Target, putative microplusin from Ixodes (possibly a single domain of the protein): MKALLFTMTALLLCYSSVSLDYCELEYPDLHKWAVCVGLHSSVNLRTRILEVGKTLSCRNFLCTFGKFCLEGSPDMVLPVHFTAERIAELVTLWKECNLGN

Starting binder, a nanobody (VHH): QVQLQESGGGLVQPGGSLRLSCAASGSLDGAFRMGWYRQAPGKQRELVAAIAPGGFTKYADSVKGRFTISRDNAKNTVYLQMNSLKPEDTAVYYCTARNYVLFLAYWGQGTQVTVSS

Here is the predicted structure of the unmutated complex.
């Protein structure tokens, strides 16, 4: 029981320890990330990013994600603005948009 | 232009403590996310800690619970308190400041931290 529970906990932490840290990207790569999210996000996610961007006086996703980095780190800031489902989509896009750089 | 000046590095025994300081001078237009990276010989530069203008922090897993980043906005200075130092913490530590409105990034010259018995 303890070993199994510890193993399951470690696997969950491994999955949740996603390297969705776009704030540490070099700025050209942050730009590519923002463009890629804009092109490939679902309507649900894209609409929410636009809503949040409007409150930040942002006209594009680069501005929005940049201002998130001034608020804090993605693991702290994204849950303030997005549901877990939207964050999961961002994690998927992180892998798809950032694979093979 | 922003200039970053690190201080506080040195030689320390395992289990010891050091406090790094990084003073930013020059024209600080807008808010900056500040942080510390380190680079050991033969390794890639890695994030150690970052602090947002509002005070929210991020730490590398390898330093959580041992290192504390803080900032004094009145002095435009960021600090890294390093406790329980290990030989694997030996590296050149670089201060950074990044602006995400104008997308400007600044780096200090680095300060050596050596943890050795």
């Amino acid at each position: 029981m303890k070993a199994l529970l510890f193993t399951m906990t470690a696997l969950l932490l491994c999955y949740s320890s996603v390297s969705l840290d776009y704030c540490e990207l070099e700025y050209p790569d942050l730009h590519k990330w923002a463009v890629c999210v804009g092109l490939h996000s679902s309507v649900n996610l894209r609409t929410r990013i636009l809503e949040v961007g409007k409150t930040l006086s942002c006209r594009n996703f680069l501005c929005t994600f940049g201002k998130f980095c001034l608020e804090g780190s993605p693991d702290m800031v994204l849950p303030v603005h997005f549901t877990a489902e939207r964050i999961a989509e961002l994690v998927t896009l992180w892998k798809e948009c950032n694979l093979g750089n | 232009q922003v200039q970053l000046q690190e201080s506080g590095g040195g030689l320390v025994q395992p289990g010891g403590s050091l406090r790094l300081s990084c003073a930013a001078s020059g024209s600080l237009d807008g808010a900056f996310r500040m942080g510390w990276y380190r680079q050991a010989p033969g390794k890639q530069r890695e994030l150690v800690a970052a602090i947002a203008p509002g005070g929210f922090t991020k730490y590398a897993d390898s330093v959580k619970g041992r290192f504390t980043i803080s900032r004094d906005n009145a002095k435009n200075t960021v600090y890294l308190q390093m406790n329980s130092l290990k030989p694997e913490d030996t590296a050149v530590y670089y201060c950074t400041a990044r602006n995400y409105v104008l997308f400007l990034a600044y780096w200090g010259q680095g300060t050596q931290v050596t943890v050795s018995s």

Residues are numbered sequentially along each chain, not by an antibody scheme. The site on the target comprises helical residues Cys23, Glu24, Tyr27, Leu30, Leu62, Gly66, Lys67, Cys69, Leu70, Glu71 and Asp75, with loop residues Ser19, Asp21, Leu25, Glu26, Gly72 and Ser73. In the starting complex, the binder's CDR3 lies against target Tyr27, with binder Tyr100 reaching across to target Leu70, while CDR1 and framework residues surround target Glu24. All structures and effects described here come from computation, not experiment. Each trial modifies the running best, initially the starting binder.

Trial 1 combines A52T in CDR2 with V101E in CDR3. Under these replacements, predicted binding to the target is better. Binder Ala52 and Val101 only graze target Leu70, whereas Thr52 and Glu101 both pack against it. Fuller coverage of this hydrophobic side chain plausibly outweighs the loss of binder Lys58's packing on target Asp21 and of binder Arg98's salt bridge with target Glu24. The two effects cannot be separated, and both replacements are carried forward.

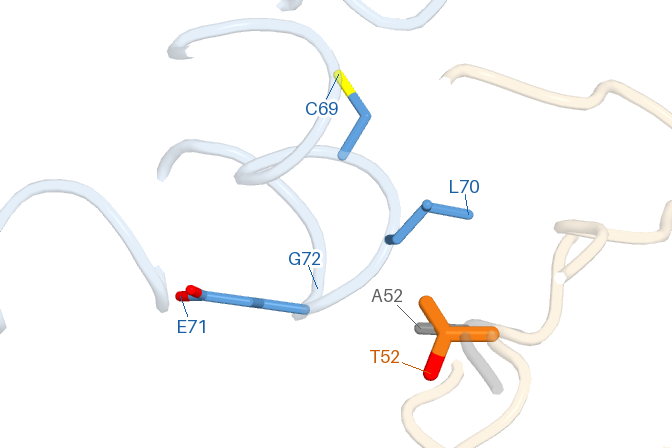
A52T beside target Cys69, Leu70, Glu71 and Gly72, with the old side chain gray, the new one orange and target residues blue. Throughout, dashed lines are the polar contacts of just the one model drawn; only those that persist from model to model count as bonds in the text.

Trial 2 introduces P53A in CDR2 and F103L in CDR3. Benchmarked against the running best, this variant ranks higher for predicted binding. Binder Ala53 gives up the proline's packing on target Leu70, and Leu103 keeps the contact with target Tyr27 but not that with Leu62. Meanwhile, binder Glu101 gains packing and a salt bridge with target Lys67. The smaller side chains may let the loops settle so that these opposite charges meet. Both replacements are kept.

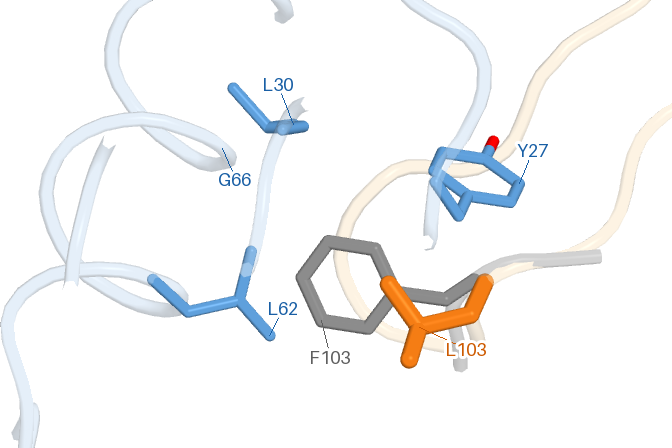
F103L near target Tyr27, Leu30, Leu62 and Gly66.

Trial 3 pairs T52A with L104F in CDR3. The variant's predicted affinity for the target decreases sharply, and no reliable complex is obtained. In the running best, binder Thr52 packs on target Leu70, and the backbone of binder Leu104 hydrogen-bonds to target Tyr27. Alanine would offer less packing surface, and phenylalanine might displace that backbone, so either could contribute. Neither is adopted.

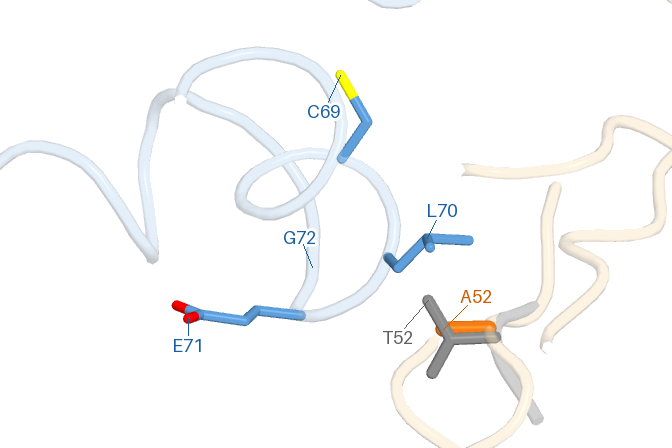
T52A laid onto the earlier pose, beside target Cys69, Leu70, Glu71 and Gly72.

Trial 4 makes R33N in CDR1 and R98M in CDR3. The variant is modelled as a severely compromised binder, with no dependable placement on the target. Binder Arg33 forms a salt bridge with target Glu24, while binder Arg98 hydrogen-bonds to the backbone of target Cys23 and Leu25 and packs on Tyr27. Asparagine lacks the charge for the first role and methionine the hydrogen-bond donors for the second. The pair is discarded.

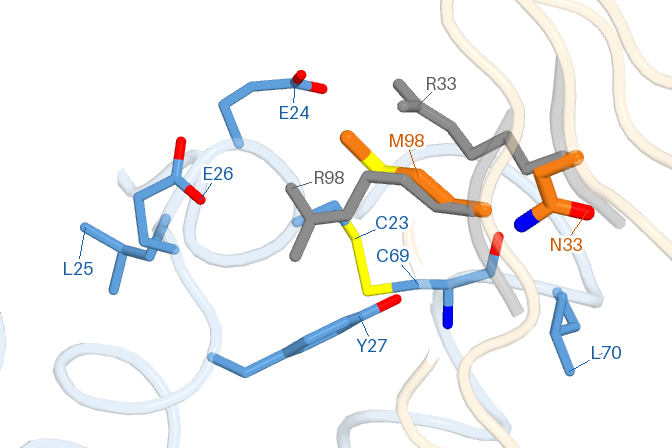
R98M and R33N laid onto the earlier pose, with target Cys23 to Tyr27, Cys69 and Leu70.

Trial 5 tests L104W alone. Under L104W, computed binding is far worse, and the model cannot position the binder with confidence. Because binder Leu104 bonds to target Tyr27 through its backbone, tryptophan could in principle do the same. The inference is that its bulky ring disturbs the shape or seating of CDR3. Leucine stays.

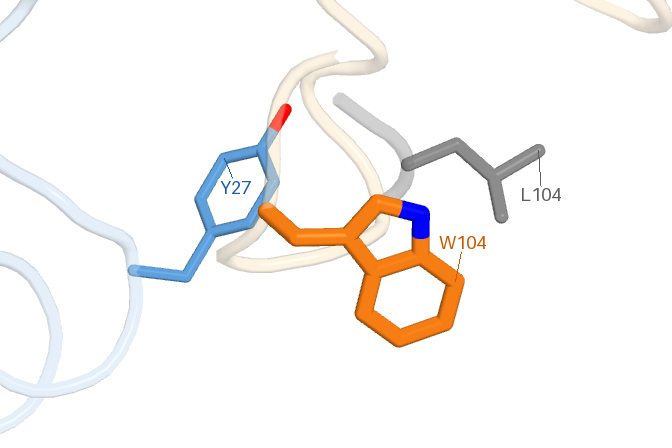
L104W laid onto the earlier pose, next to target Tyr27.

Trial 6 combines F56A in CDR2 with R98A. Against the running best, the variant ranks far lower for predicted binding and yields no trustworthy complex. Binder Phe56 only brushes target Glu71 and Gly72, whereas truncating binder Arg98 removes the side chain that serves target Cys23, Leu25 and Tyr27. The arginine is the likelier cause, although this trial cannot separate them. The variant is set aside.

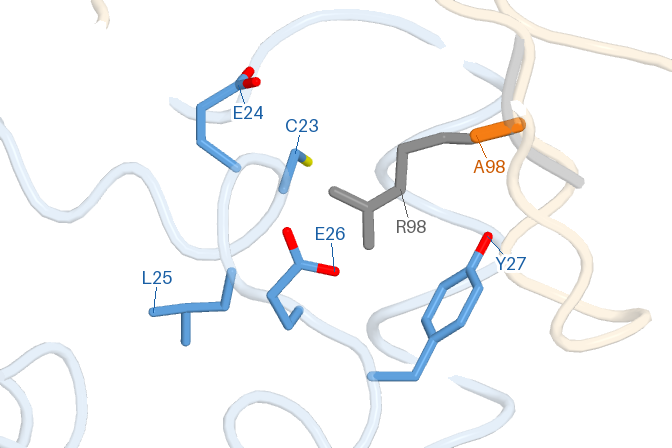
R98A laid onto the earlier pose, facing target Cys23 to Tyr27.

Trial 7 introduces R33I and F56L. Expected affinity for the target falls steeply, and the binding arrangement is unresolved. Isoleucine at binder position 33 cannot form a salt bridge and would put a nonpolar group near the carboxylate of target Glu24. That seems more consequential than altering the marginal contacts of binder Phe56, but neither change is isolated, and neither is kept.

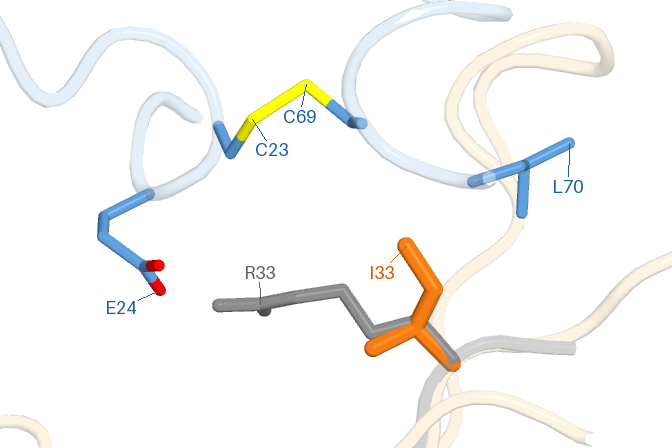
R33I laid onto the earlier pose, near target Cys23, Glu24, Cys69 and Leu70.

Trial 8 pairs R33K with L103Y. This variant behaves in the model as a much poorer binder, without a credible bound structure. Lysine preserves the charge that faces target Glu24 but lacks arginine's reach and flat, multi-donor tip. Tyrosine puts a larger, more polar group where binder Leu103 packs on target Tyr27. Either might be responsible, and the running best is unchanged.

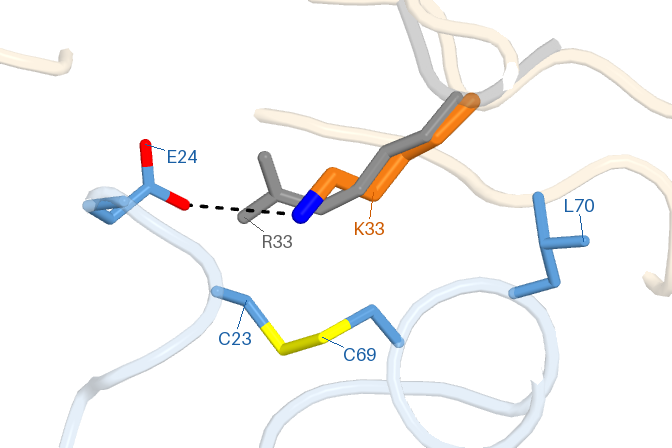
R33K near target Cys23, Glu24, Cys69 and Leu70.

Trial 9 tests L104Y. With this replacement, predicted binding is far worse, and no convincing complex forms. Like tryptophan, tyrosine is enough on its own to unsettle the model. All the aromatic residues tried at binder position 104 share this outcome, suggesting that a ring fits poorly where the backbone must approach target Tyr27. Leu104 is retained.

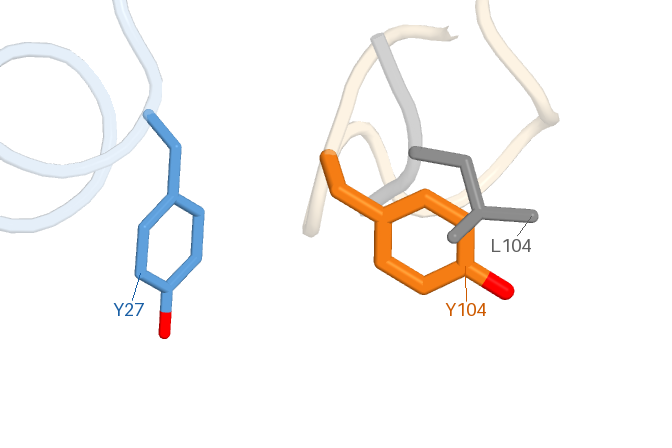
L104Y next to target Tyr27.

Trial 10 makes R98S. Compared with the running best, it ranks far lower for computed binding, with no reliable placement. Serine can donate a hydrogen bond, but it is probably too short to reach the backbone of target Cys23 and Leu25 or to lie along Tyr27. This single replacement shows that losing binder Arg98 can suffice for a large setback, and it is dropped.

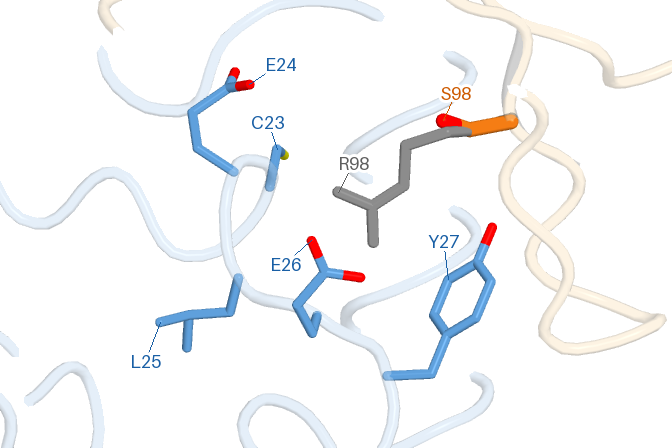
R98S laid onto the earlier pose, facing target Cys23 to Tyr27.

Trial 11 makes R98G. The variant's predicted affinity decreases greatly, again without a dependable complex. Glycine leaves no side chain to bond to target Cys23 and Leu25 or pack on Tyr27, and it may also loosen the base of the binder's CDR3. Arginine remains in place.

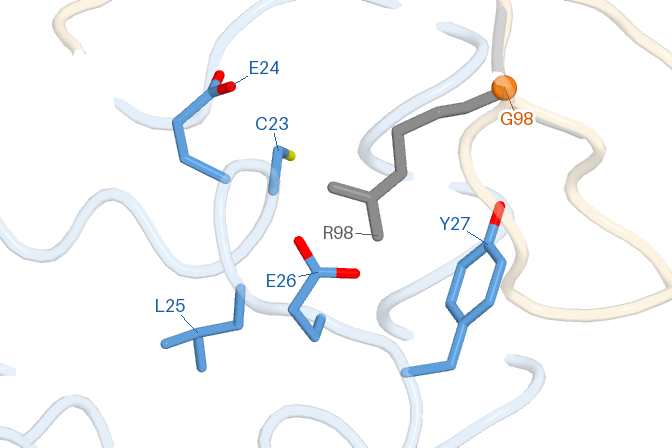
R98G laid onto the earlier pose, facing target Cys23 to Tyr27.

Trial 12 combines A31V in CDR1 with E101D. The variant is predicted to be a badly compromised binder, and its position on the target is uncertain. Binder Glu101 packs on target Lys67 and Leu70 and forms a salt bridge with Lys67. Aspartate keeps the charge but is one methylene shorter, which could weaken both roles. Alternatively, valine may crowd target Leu70, which binder Ala31 only skims. Neither replacement is taken up.

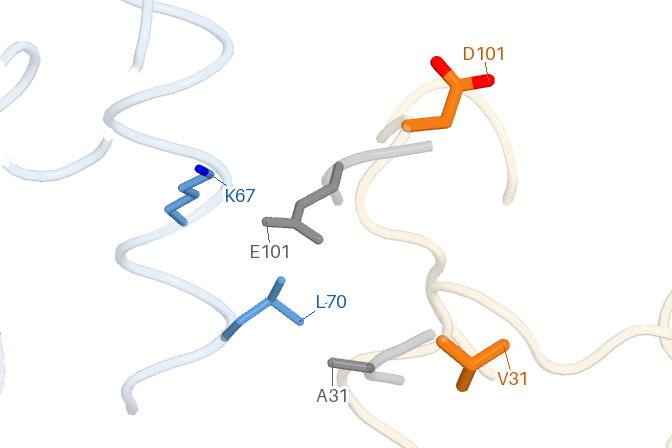
E101D and A31V laid onto the earlier pose, with target Lys67 and Leu70.

Trial 13 introduces T52N and K58R, both in CDR2. Under these replacements, modelled binding is far worse, and no secure arrangement emerges. Asparagine is more polar than binder Thr52 and lacks its methyl group, so it may suit target Leu70 less well. Arginine keeps the charge of binder Lys58, which pairs with target Asp21 and packs on Ser73, but has a broader tip. The cause is unresolved, and both are rejected.

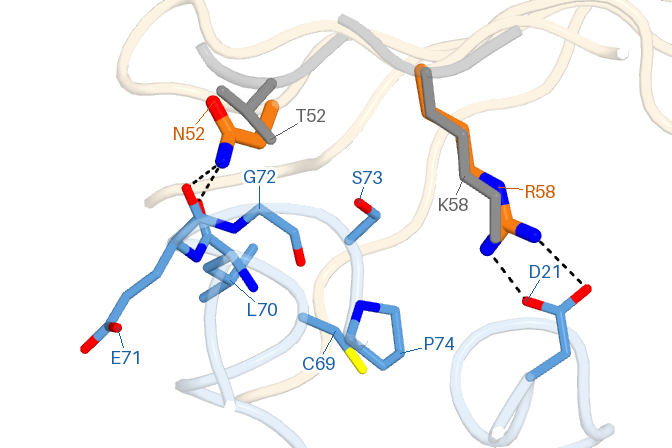
K58R and T52N, with target Asp21 and Cys69 to Pro74.

Trial 14 tests R98N. Benchmarked against the running best, it ranks far lower for predicted binding. Binder Asn98 packs on and hydrogen-bonds to target Tyr27 but loses the bonds to the backbone of Cys23 and Leu25. Binder Lys58 gains a salt bridge with target Glu24, but the salt bridge from binder Arg45 to target Glu26 disappears, as does the packing of binder Leu47 on target Glu24 and binder Tyr100 on target Cys23. Arginine's long reach appears to align the wider interface, and it is retained.

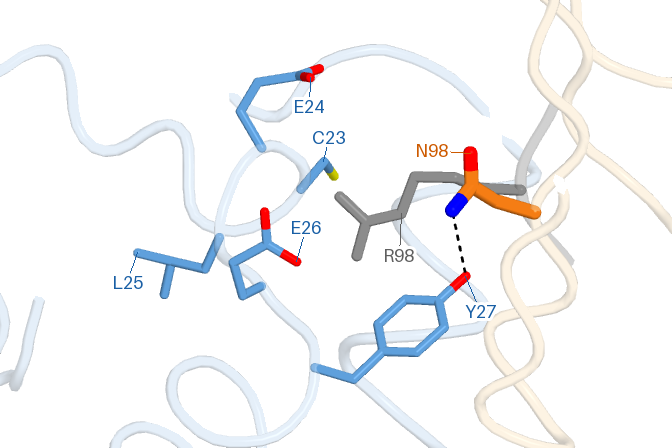
R98N facing target Cys23 to Tyr27.

Trial 15 tests F56A alone. The variant's predicted affinity for the target increases. Binder Ala56, like the phenylalanine, makes only glancing contact with target Glu71 and Gly72, so the contacts do not explain the gain. The result does point to R98A as the source of the loss in trial 6. F56A is carried forward.

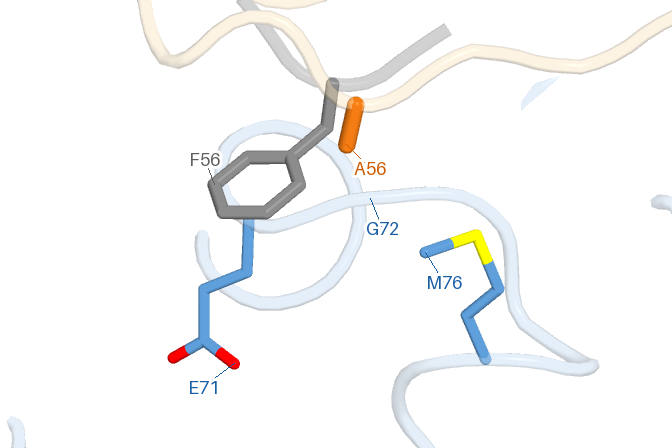
F56A near target Glu71, Gly72 and Met76.

Trial 16 pairs E101T with L103N. The variant is modelled as a much weaker binder, with no trustworthy complex. Threonine cannot reproduce the salt bridge from binder Glu101 to target Lys67, and asparagine puts a polar amide where binder Leu103 meets the ring of target Tyr27. Both changes could be harmful, and neither is kept.

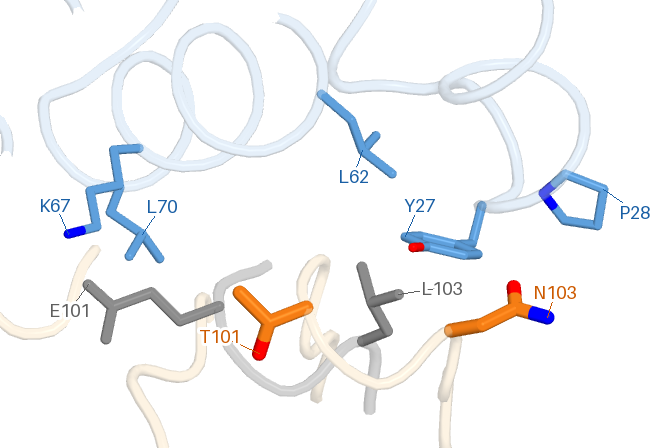
E101T and L103N, with target Tyr27, Pro28, Leu62, Lys67 and Leu70.

Trial 17 makes R98W. Under R98W, predicted binding is far worse, and the binder cannot be reliably placed. In the running best, binder Arg98 now hydrogen-bonds to target Tyr27 in addition to its earlier contacts. Tryptophan is large but rigid, uncharged and limited to one side-chain donor, so size alone seems insufficient to replace arginine. The variant is discarded.

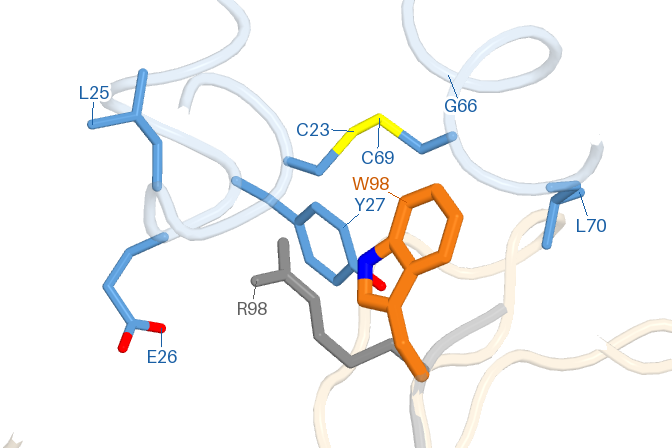
R98W laid onto the earlier pose, with target Cys23, Leu25, Glu26, Tyr27, Gly66, Cys69 and Leu70.

Trial 18 combines F32Y in CDR1 with L103I. Relative to the running best, the variant ranks lower for computed binding. Binder position 32 remains only lightly in touch with target Leu70, Ile103 still packs on target Tyr27, and binder Ala31 gains packing on Leu70. These contacts do not account for the decline, though isoleucine's branching close to the backbone might fit the loop less well. The pair is not adopted.

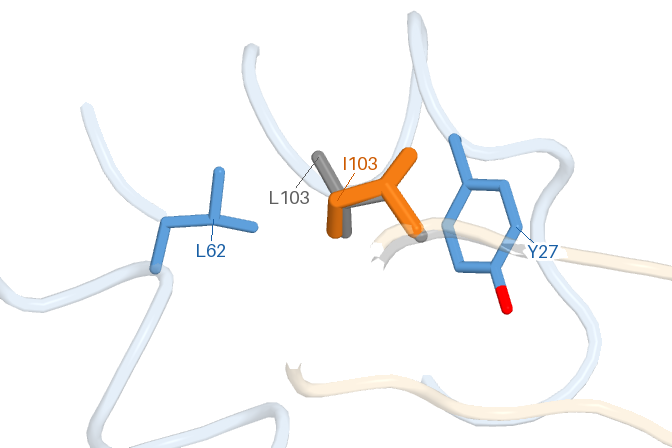
L103I near target Tyr27 and Leu62.

Trial 19 tests F32Y alone. The variant's predicted affinity is essentially maintained. Binder Tyr32 grazes target Leu70 just as phenylalanine does, and the added hydroxyl brings no evident benefit. This suggests that L103I causes the decline in trial 18, alone or through the combination. The running best stays as it is.

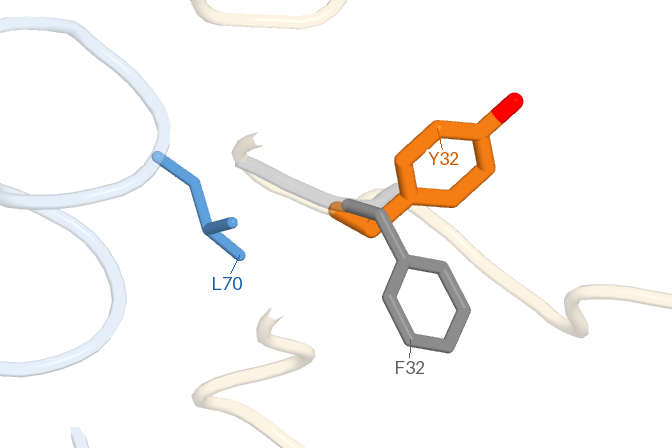
F32Y near target Leu70.

The best design overall is that of trial 15, carrying A52T, P53A, F56A, V101E and F103L. It ranks far above the starting binder for predicted binding, and its interface is modelled with confidence.

Final binder: QVQLQESGGGLVQPGGSLRLSCAASGSLDGAFRMGWYRQAPGKQRELVAAITAGGATKYADSVKGRFTISRDNAKNTVYLQMNSLKPEDTAVYYCTARNYELLLAYWGQGTQVTVSS

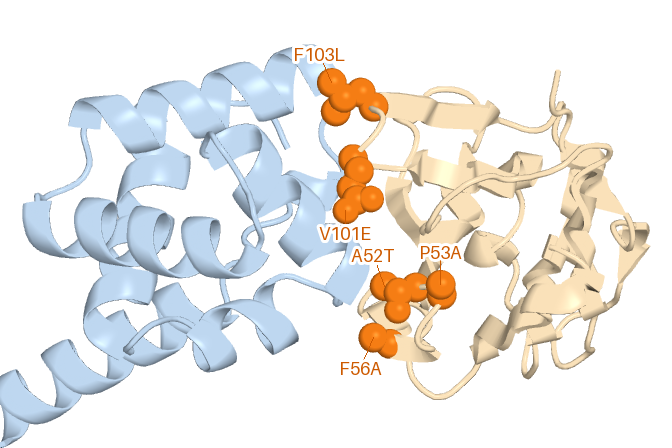
The final complex, with the target pale blue, the binder pale orange and side chains that differ from the start shown as orange spheres.

The predictions favor a binder anchored by CDR3 around target Tyr27. The clearest requirement is arginine at binder position 98, a long hydrogen-bond donor that reaches the backbone of target Cys23 and Leu25 while lying against Tyr27. Leucine is preferred at binder position 103 for packing on Tyr27, and at 104, whose backbone bonds to it, as does that of binder Asn99. Binder Tyr100, never varied, spans target Cys23, Tyr27, Leu30, Gly66, Cys69 and Leu70.

Around this core, the predictions favor complementary charges and compact packing. Target Glu24 is met by binder Arg33, supported by Tyr37 and Leu47, target Glu26 by binder Arg45, and target Lys67 by binder Glu101. Binder Thr52 and Glu101 cover target Leu70, binder Lys58 rests on target Ser73, and alanine serves at binder positions 53 and 56. The changes most clearly to avoid are replacing Arg98 and placing an aromatic ring at 104. Even conservative changes at binder positions 33, 52, 58, 101 and 103 warrant caution, although the evidence there comes only from paired replacements.